Interviewer: What is the target?

Designer: It is the enzyme 4-carboxymuconolactone decarboxylase, or possibly one domain of it.

Interviewer: The target's sequence is: MDENQRYQEGLNVRRAVLGETHVQRSLENITPFNGEFQEMITRHAWGDIWTRPGLSRHTRSLITIAMLIGMNREGELRLHLRAAKNNGVSRDEIKEVLMQSAIYCGIPAANASFHLAESVWDELGVESL

The starting design, an 83-residue minibinder, is: SREKQERLVSAAMQAYEALAADPGSPERRERLQDVLWVYAEENGMPGLALNDPAPVEAVLDEMERKHPAFLAERHPRYLELRR

A model of the two together, with the target as the first chain:
């Protein structure tokens, strides 16, 4: 597989996982300064890791959310919470990850992440349904 | 509850009709996906990646199977567009 093909496959997976609107915005924000780094991310994070057959997109999404809670990466956590529907992940499953994070990441991190998840549901307009 | 189910179905039909009116709109597509995500959760349809076309069709098919009279009475435009 040549590097251009790996990039295109990575980009397809990135769109599938994060959604086309987000990825389009990210591509529009590429600059001469960050371009090589952005290509590396697309090739390796999306083209190499998210394409591996050993775990489904569903499982990878849950694991990613758990790691982001533990690392206190609220911007990225918000992104992956919004992306959950793209990966077959339900809000009930996210609640289970949040509950588990209270034990292994600590209650303050879990509490902050519960509030973040509810703010995402409000932004999506799914709480009023 | 029946009232919540009918609200969800109506929200999905409105989102579908809105997308049909502007098929290139990523915002309208995402709204449909979000409403179907809630419906799938409430109706025991786990593991559906709603950014993919086949899962979206599966949820819409289930709505039509479960709510035929409601759709015929309240959302005939959706049924026309779905054909």
């Amino acid at each position: 597989m040549d590097e251009n093909q790996r990039y295109q496959e990575g980009l397809n997976v990135r769109r599938a996982v994060l959604g086309e609107t987000h990825v389009q915005r990210s591509l529009e924000n590429i600059t001469p300064f960050n371009g090589e780094f952005q290509e590396m991310i697309t090739r390796h994070a999306w083209g190499d890791i998210w394409t591996r057959p050993g775990l489904s997109r569903h499982t990878r999404s849950l694991i990613t959310i758990a790691m982001l809670i533990g690392m206190n990466r609220e911007g990225e956590l918000r992104l992956h919470l919004r992306a959950a529907k793209n990966n077959g992940v339900s809000r009930d499953e996210i609640k289970e990850v949040l509950m588990q994070s209270a034990i292994y990441c600590g209650i303050p991190a879990a509490n902050a992440s519960f509030h973040l998840a509810e703010s995402v549901w409000d932004e999506l307009g799914v709480e009023s349904l | 509850s029946r009232e919540k189910q009918e609200r969800l179905v109506s929200a999905a039909m409105q989102a579908y009709e809105a997308l049909a009116a502007d098929p290139g709109s990523p915002e309208r597509r995402e709204r449909l996906q979000d409403v179907l995500w809630v419906y799938a959760e409430e109706n025991g349809m786990p593991g559906l990646a709603l950014n993919d076309p086949a899962p979206v069709e599966a949820v819409l098919d289930e709505m039509e199977r479960k709510h035929p009279a409601f759709l015929a009475e309240r959302h005939p435009r959706y049924l026309e567009l779905r054909r």

Where does it sit?

Designer: Its second helix and the following loop lie against a largely helical patch, mainly target residues 82 to 94 and 121 onward, with Ala16 to Thr21 alongside. Every structure and binding outcome here is predicted by computation, not measured.

Interviewer: What does the first step, E41N, do?

Designer: Binder Glu41, in helix 2, forms a salt bridge with target Arg91 and hydrogen-bonds to the backbone there, but lies near the like-charged Asp92. Predicted binding is improved, and the substitution is kept. Asn41 still touches Arg91 and bonds to its backbone, probably without the repulsion. Binder Asp34 also gains a salt bridge with target Arg82.

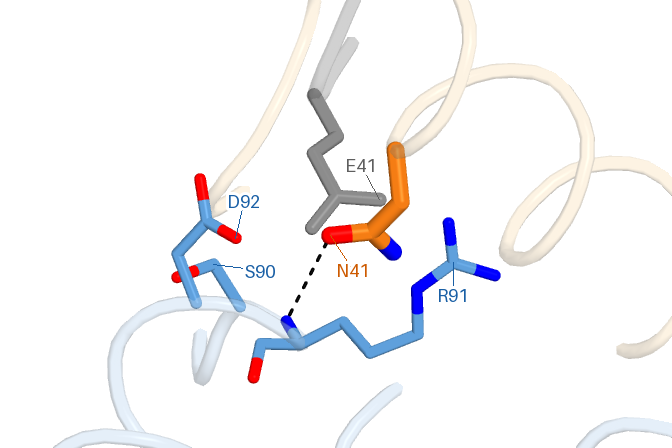
E41N beside target Ser90, Arg91 and Asp92, with the old side chain gray, the new one orange and target residues blue. The close-ups each come from a single predicted structure, whose polar contacts are dashed; the text follows the consensus of the predictions, so the two can differ.

Interviewer: And L8A, in helix 1?

Designer: Binder Leu8 now only grazes target Gly125 and Val126. Predicted binding is unchanged, so leucine stays. Alanine just brushes Val126, suggesting that bulk matters little here.

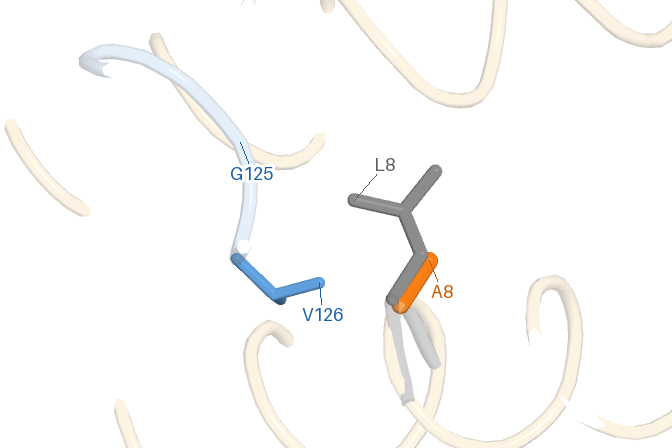
L8A with target Gly125 and Val126.

Interviewer: What about D34S?

Designer: Binder Asp34, in helix 2, pairs with target Arg82 and Lys85 and rests against Leu124. The variant ranks about level and is not adopted. Serine makes little contact, but the binder shifts and its Glu30 takes up the Arg82 salt bridge, which may compensate.

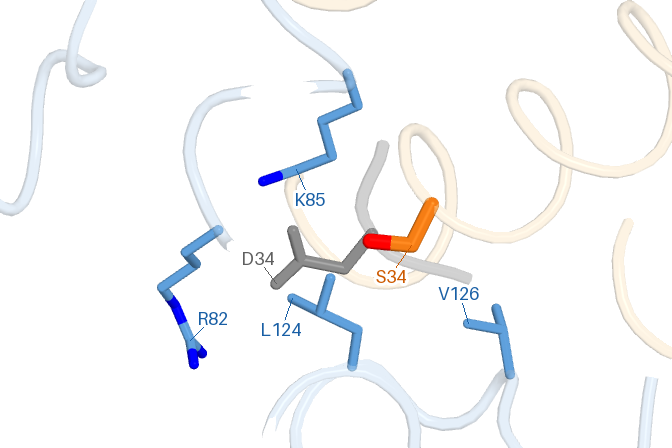
D34S with target Arg82, Lys85, Leu124 and Val126.

Interviewer: How does E42Q fare?

Designer: Binder Glu42, also in helix 2, has a salt bridge to target Arg91. The calculation shows no real preference, and glutamate remains. Gln42 lies against target Leu129, while binder Arg7 pairs with target Glu127, perhaps offsetting the lost bridge.

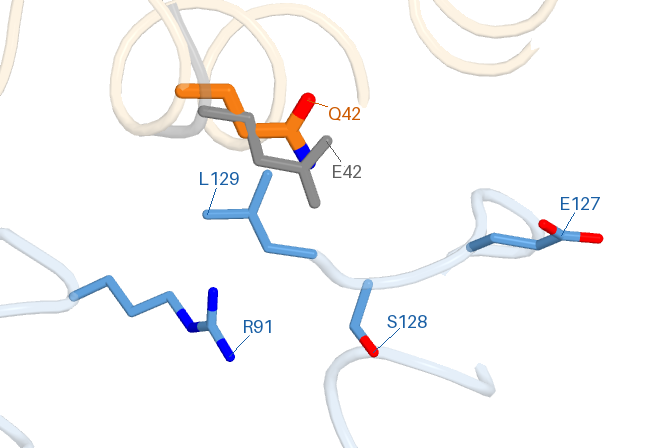
E42Q with target Arg91, Glu127, Ser128 and Leu129.

Interviewer: Suppose position 41 changes again, with N41Y?

Designer: Binder Asn41 sits against target Arg91, bonded to its backbone. Tyrosine is predicted to weaken binding sharply and is dropped. No reliable placement emerges for the binder, so I can only infer that the ring is too large for this spot.

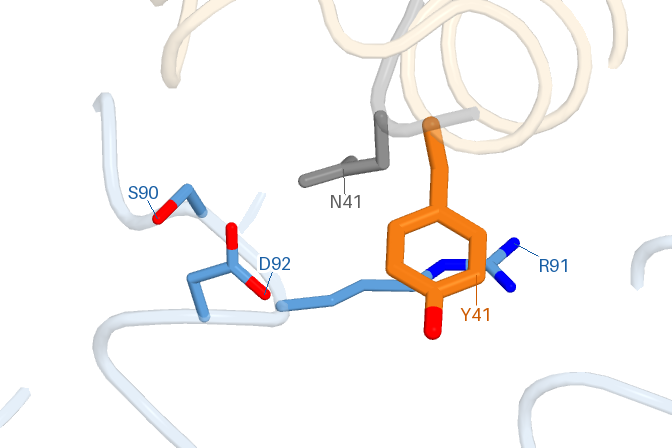
N41Y with target Ser90, Arg91 and Asp92.

Interviewer: What happens with V38L and E42P together?

Designer: In helix 2, binder Val38 touches target Leu124, and Glu42 pairs with Arg91. The variant ranks far lower and is discarded. Leu38 reaches target Arg91 and Trp121 as well, but Pro42 loses the salt bridge. Proline lacks a backbone amide hydrogen and may distort the helix, though neither substitution is tested alone.

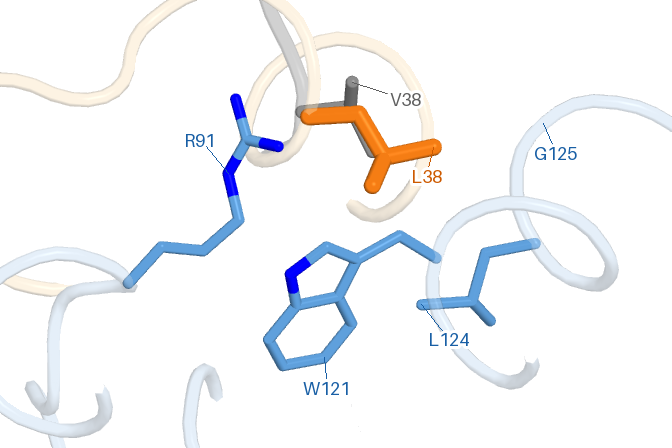
V38L with target Arg91, Trp121, Leu124 and Gly125.

Interviewer: And A49P with P55N?

Designer: Binder Ala49, in the loop, skims target Lys85, Asn86 and Gly88. Pro55, in helix 3, has no lasting target contact. This design is predicted to bind more tightly and becomes the best design so far. Pro49 settles against Gly88, and binder Trp37 gains contact with target Ile94, while Asn55 stays clear. Proline may stiffen the loop, but the credit belongs to the pair.

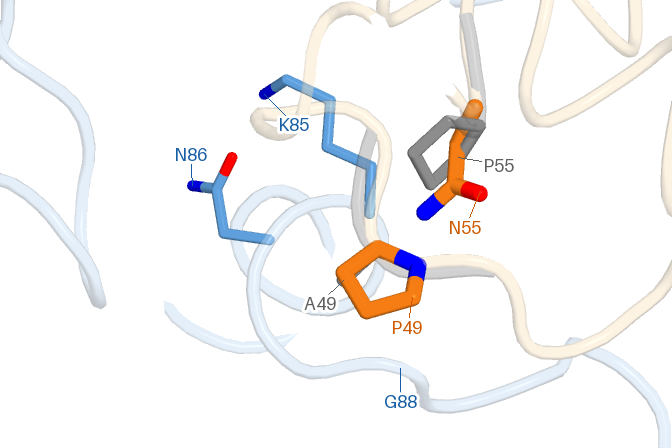
A49P and P55N with target Lys85, Asn86 and Gly88.

Interviewer: What does E27P do?

Designer: Binder Glu27, early in helix 2, leans on target Thr21. Predicted binding holds steady, and the substitution is left out. Proline hardly reaches Thr21, so that contact seems minor, and a helix's first turn often tolerates proline.

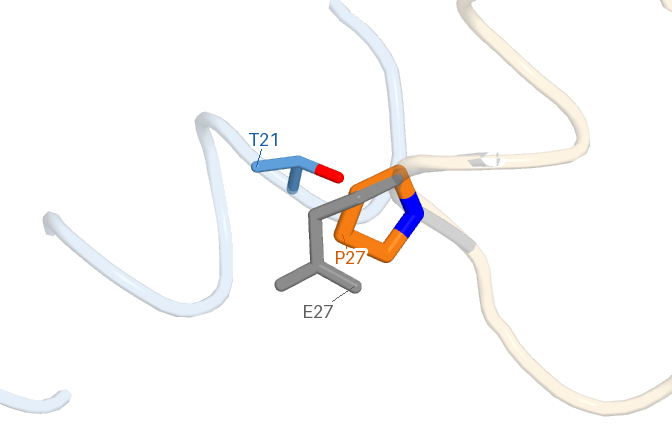
E27P with target Thr21.

Interviewer: How about P49N and N51D in the loop?

Designer: Binder Pro49 touches target Gly88, while Asn51 bonds to the Ala16 backbone and contacts Asn86. The calculation disfavors the pair, so both are dropped. Asn49 bonds to the Asn86 backbone, but Asp51 loses the Ala16 bond, plausibly because aspartate cannot donate a hydrogen as an amide does. Their separate effects are unknown.

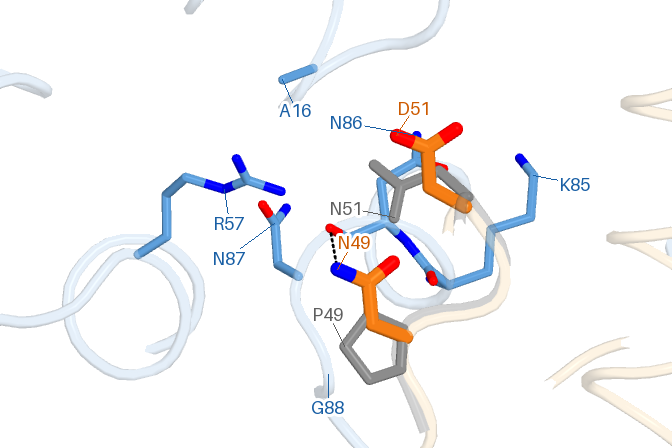
P49N and N51D with target Ala16, Arg57 and Lys85 through Gly88.

Interviewer: What comes of R31V with D34Y?

Designer: Binder Arg31, in helix 2, hydrogen-bonds to the backbone of target Glu123 and Leu124, and Asp34 pairs with Arg82 and Lys85. Predicted binding is greatly reduced, and neither is kept. Val31 makes no lasting contact. Tyr34 bonds to the Arg82 backbone and touches Lys85 and Leu124, but cannot form salt bridges. Losing both charged side chains may be too much.

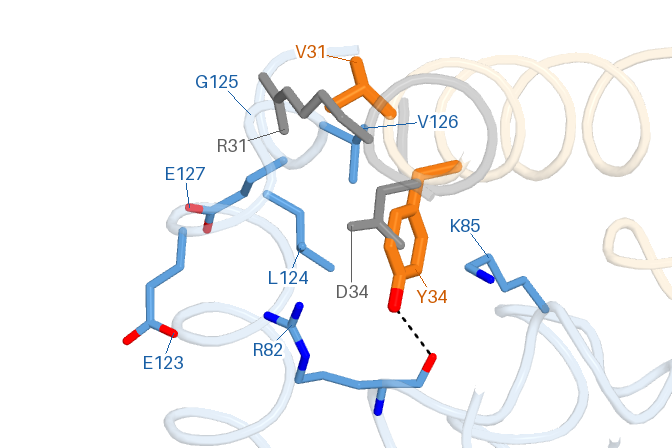
D34Y and R31V with target Arg82, Lys85 and Glu123 through Glu127.

Interviewer: And V35P with L50M?

Designer: Binder Val35, midway along helix 2, brushes target Leu124 and Gly125. In the loop, Leu50 bonds backbone to backbone with Lys85. The variant ranks lower and is set aside. Met50 preserves that bond and Pro35 still grazes Leu124, but binder Arg31 loses its backbone bonds. Proline may disturb the helix, although the methionine could contribute.

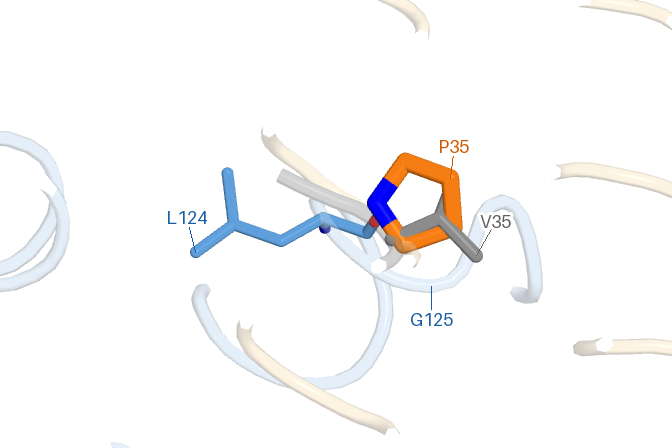
V35P with target Leu124 and Gly125.

Interviewer: What about P49Y alone?

Designer: Binder Pro49 rests on target Gly88. Predicted binding is about the same, so proline stays. Tyrosine spreads across target Arg57, Asn86, Asn87 and Gly88. There is evidently room, and the added contact may offset any rigidity lost.

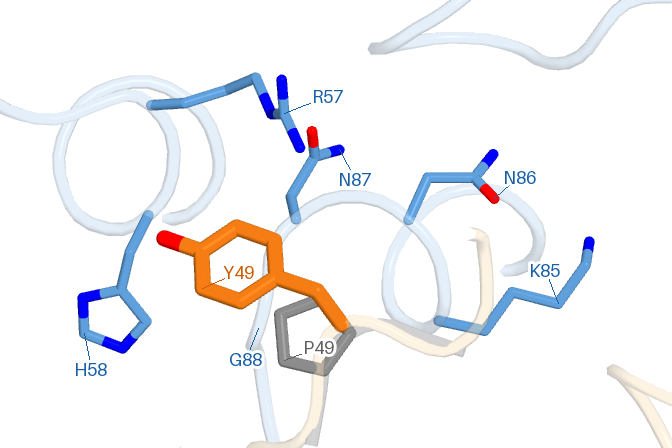
P49Y with target Arg57, His58 and Lys85 through Gly88.

Interviewer: How does D34T compare with the best design so far?

Designer: It replaces the binder aspartate that pairs with target Arg82 and Lys85. It is predicted to bind more weakly and is rejected. Threonine keeps only the Leu124 contact, and the binder shifts, losing contacts with target Glu20 and Thr21. Serine caused a similar shift without penalty in an earlier design, so the contacts don't explain the difference. Threonine's branched shape may suit the helix less well.

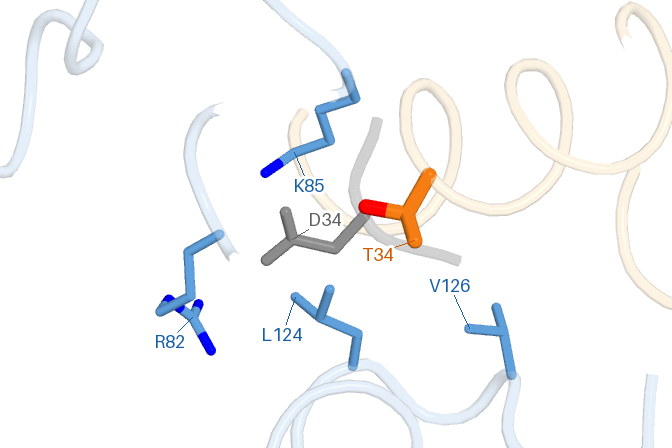
D34T with target Arg82, Lys85, Leu124 and Val126.

Interviewer: And R31L?

Designer: Binder Arg31 bonds to the backbone of target Glu123 and Leu124. Leucine is predicted to weaken binding, so arginine stays. Like valine, leucine finds no stable contact. These backbone oxygens, near a helix end, probably need a long hydrogen-bond donor.

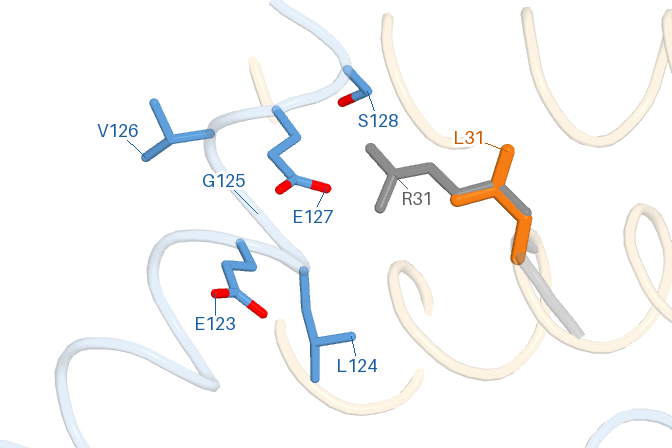
R31L with target Glu123 through Ser128.

Interviewer: What do L8D and L50V do?

Designer: Binder Leu8 now touches target Gly125, and Leu50 has its backbone bond to Lys85. The pair is strongly disfavored by the calculation and is dropped. Asp8 loses contact, while Val50 keeps the bond and touches Lys85. Since alanine was tolerated at position 8, I suspect the new charge or altered loop packing, but cannot separate them.

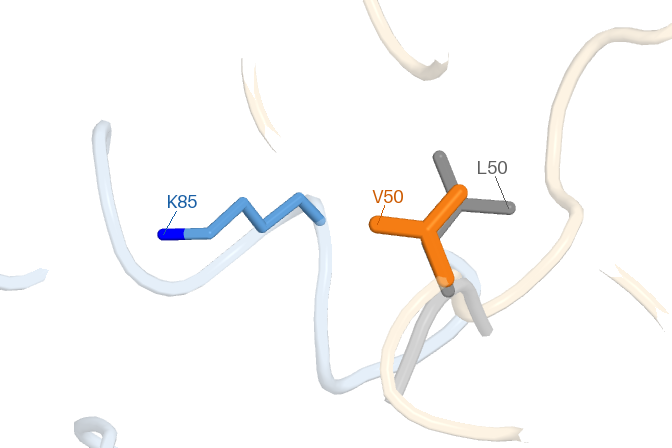
L50V with target Lys85.

Interviewer: And E42R with L48D?

Designer: Binder Glu42 pairs with target Arg91, and Leu48, in the loop, lightly touches Lys85 and Gly88. Predicted binding is much reduced, and both are discarded. The model cannot place this binder reliably. Arg42 could repel Arg91, and Asp48 could unsettle the loop, but either is conjecture.

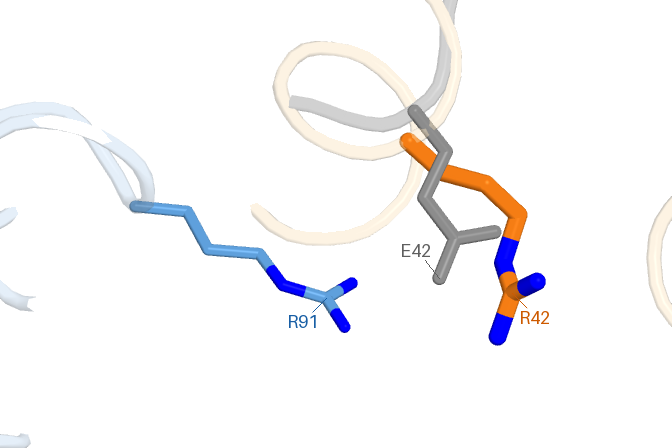
E42R with target Arg91.

Interviewer: Which design comes out best overall?

Designer: The one carrying E41N, A49P and P55N. It ranks far higher than the start, with a confidently predicted interface. Its sequence is: SREKQERLVSAAMQAYEALAADPGSPERRERLQDVLWVYANENGMPGLPLNDPANVEAVLDEMERKHPAFLAERHPRYLELRR

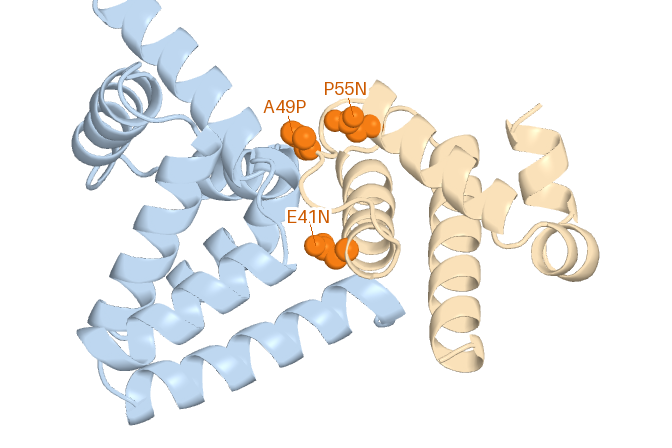
The final complex, with the target pale blue, the binder pale orange and side chains that differ from the start as orange spheres.

Interviewer: So what does this target want from a binder?

Designer: The predictions favor a helix centered on binder Trp37, which is never substituted. Its large ring lies among target Ala84, Lys85, Arg91, Ile94, Trp121 and Leu124. Around it, they favor a small neutral amide at binder position 41 for the Arg91 backbone, and arginine at 31 for the Glu123 and Leu124 backbone. Aspartate at 34 suits target Arg82 and Lys85, though serine is tolerated, and position 42 accepts glutamate or glutamine.

Binder Arg29 and Glu30 hold target Glu20 and Thr21. In the loop, proline or tyrosine fits at 49, Leu50 supplies a backbone bond to Lys85, and Asn51 donates one to Ala16.

The calculations argue against an acid or a bulky ring at 41, a hydrophobic residue at 31 and threonine at 34. With less certainty, since these come from paired substitutions, they also discourage proline at 35 or 42, a positive charge facing Arg91, and aspartate at 8, 48 or 51.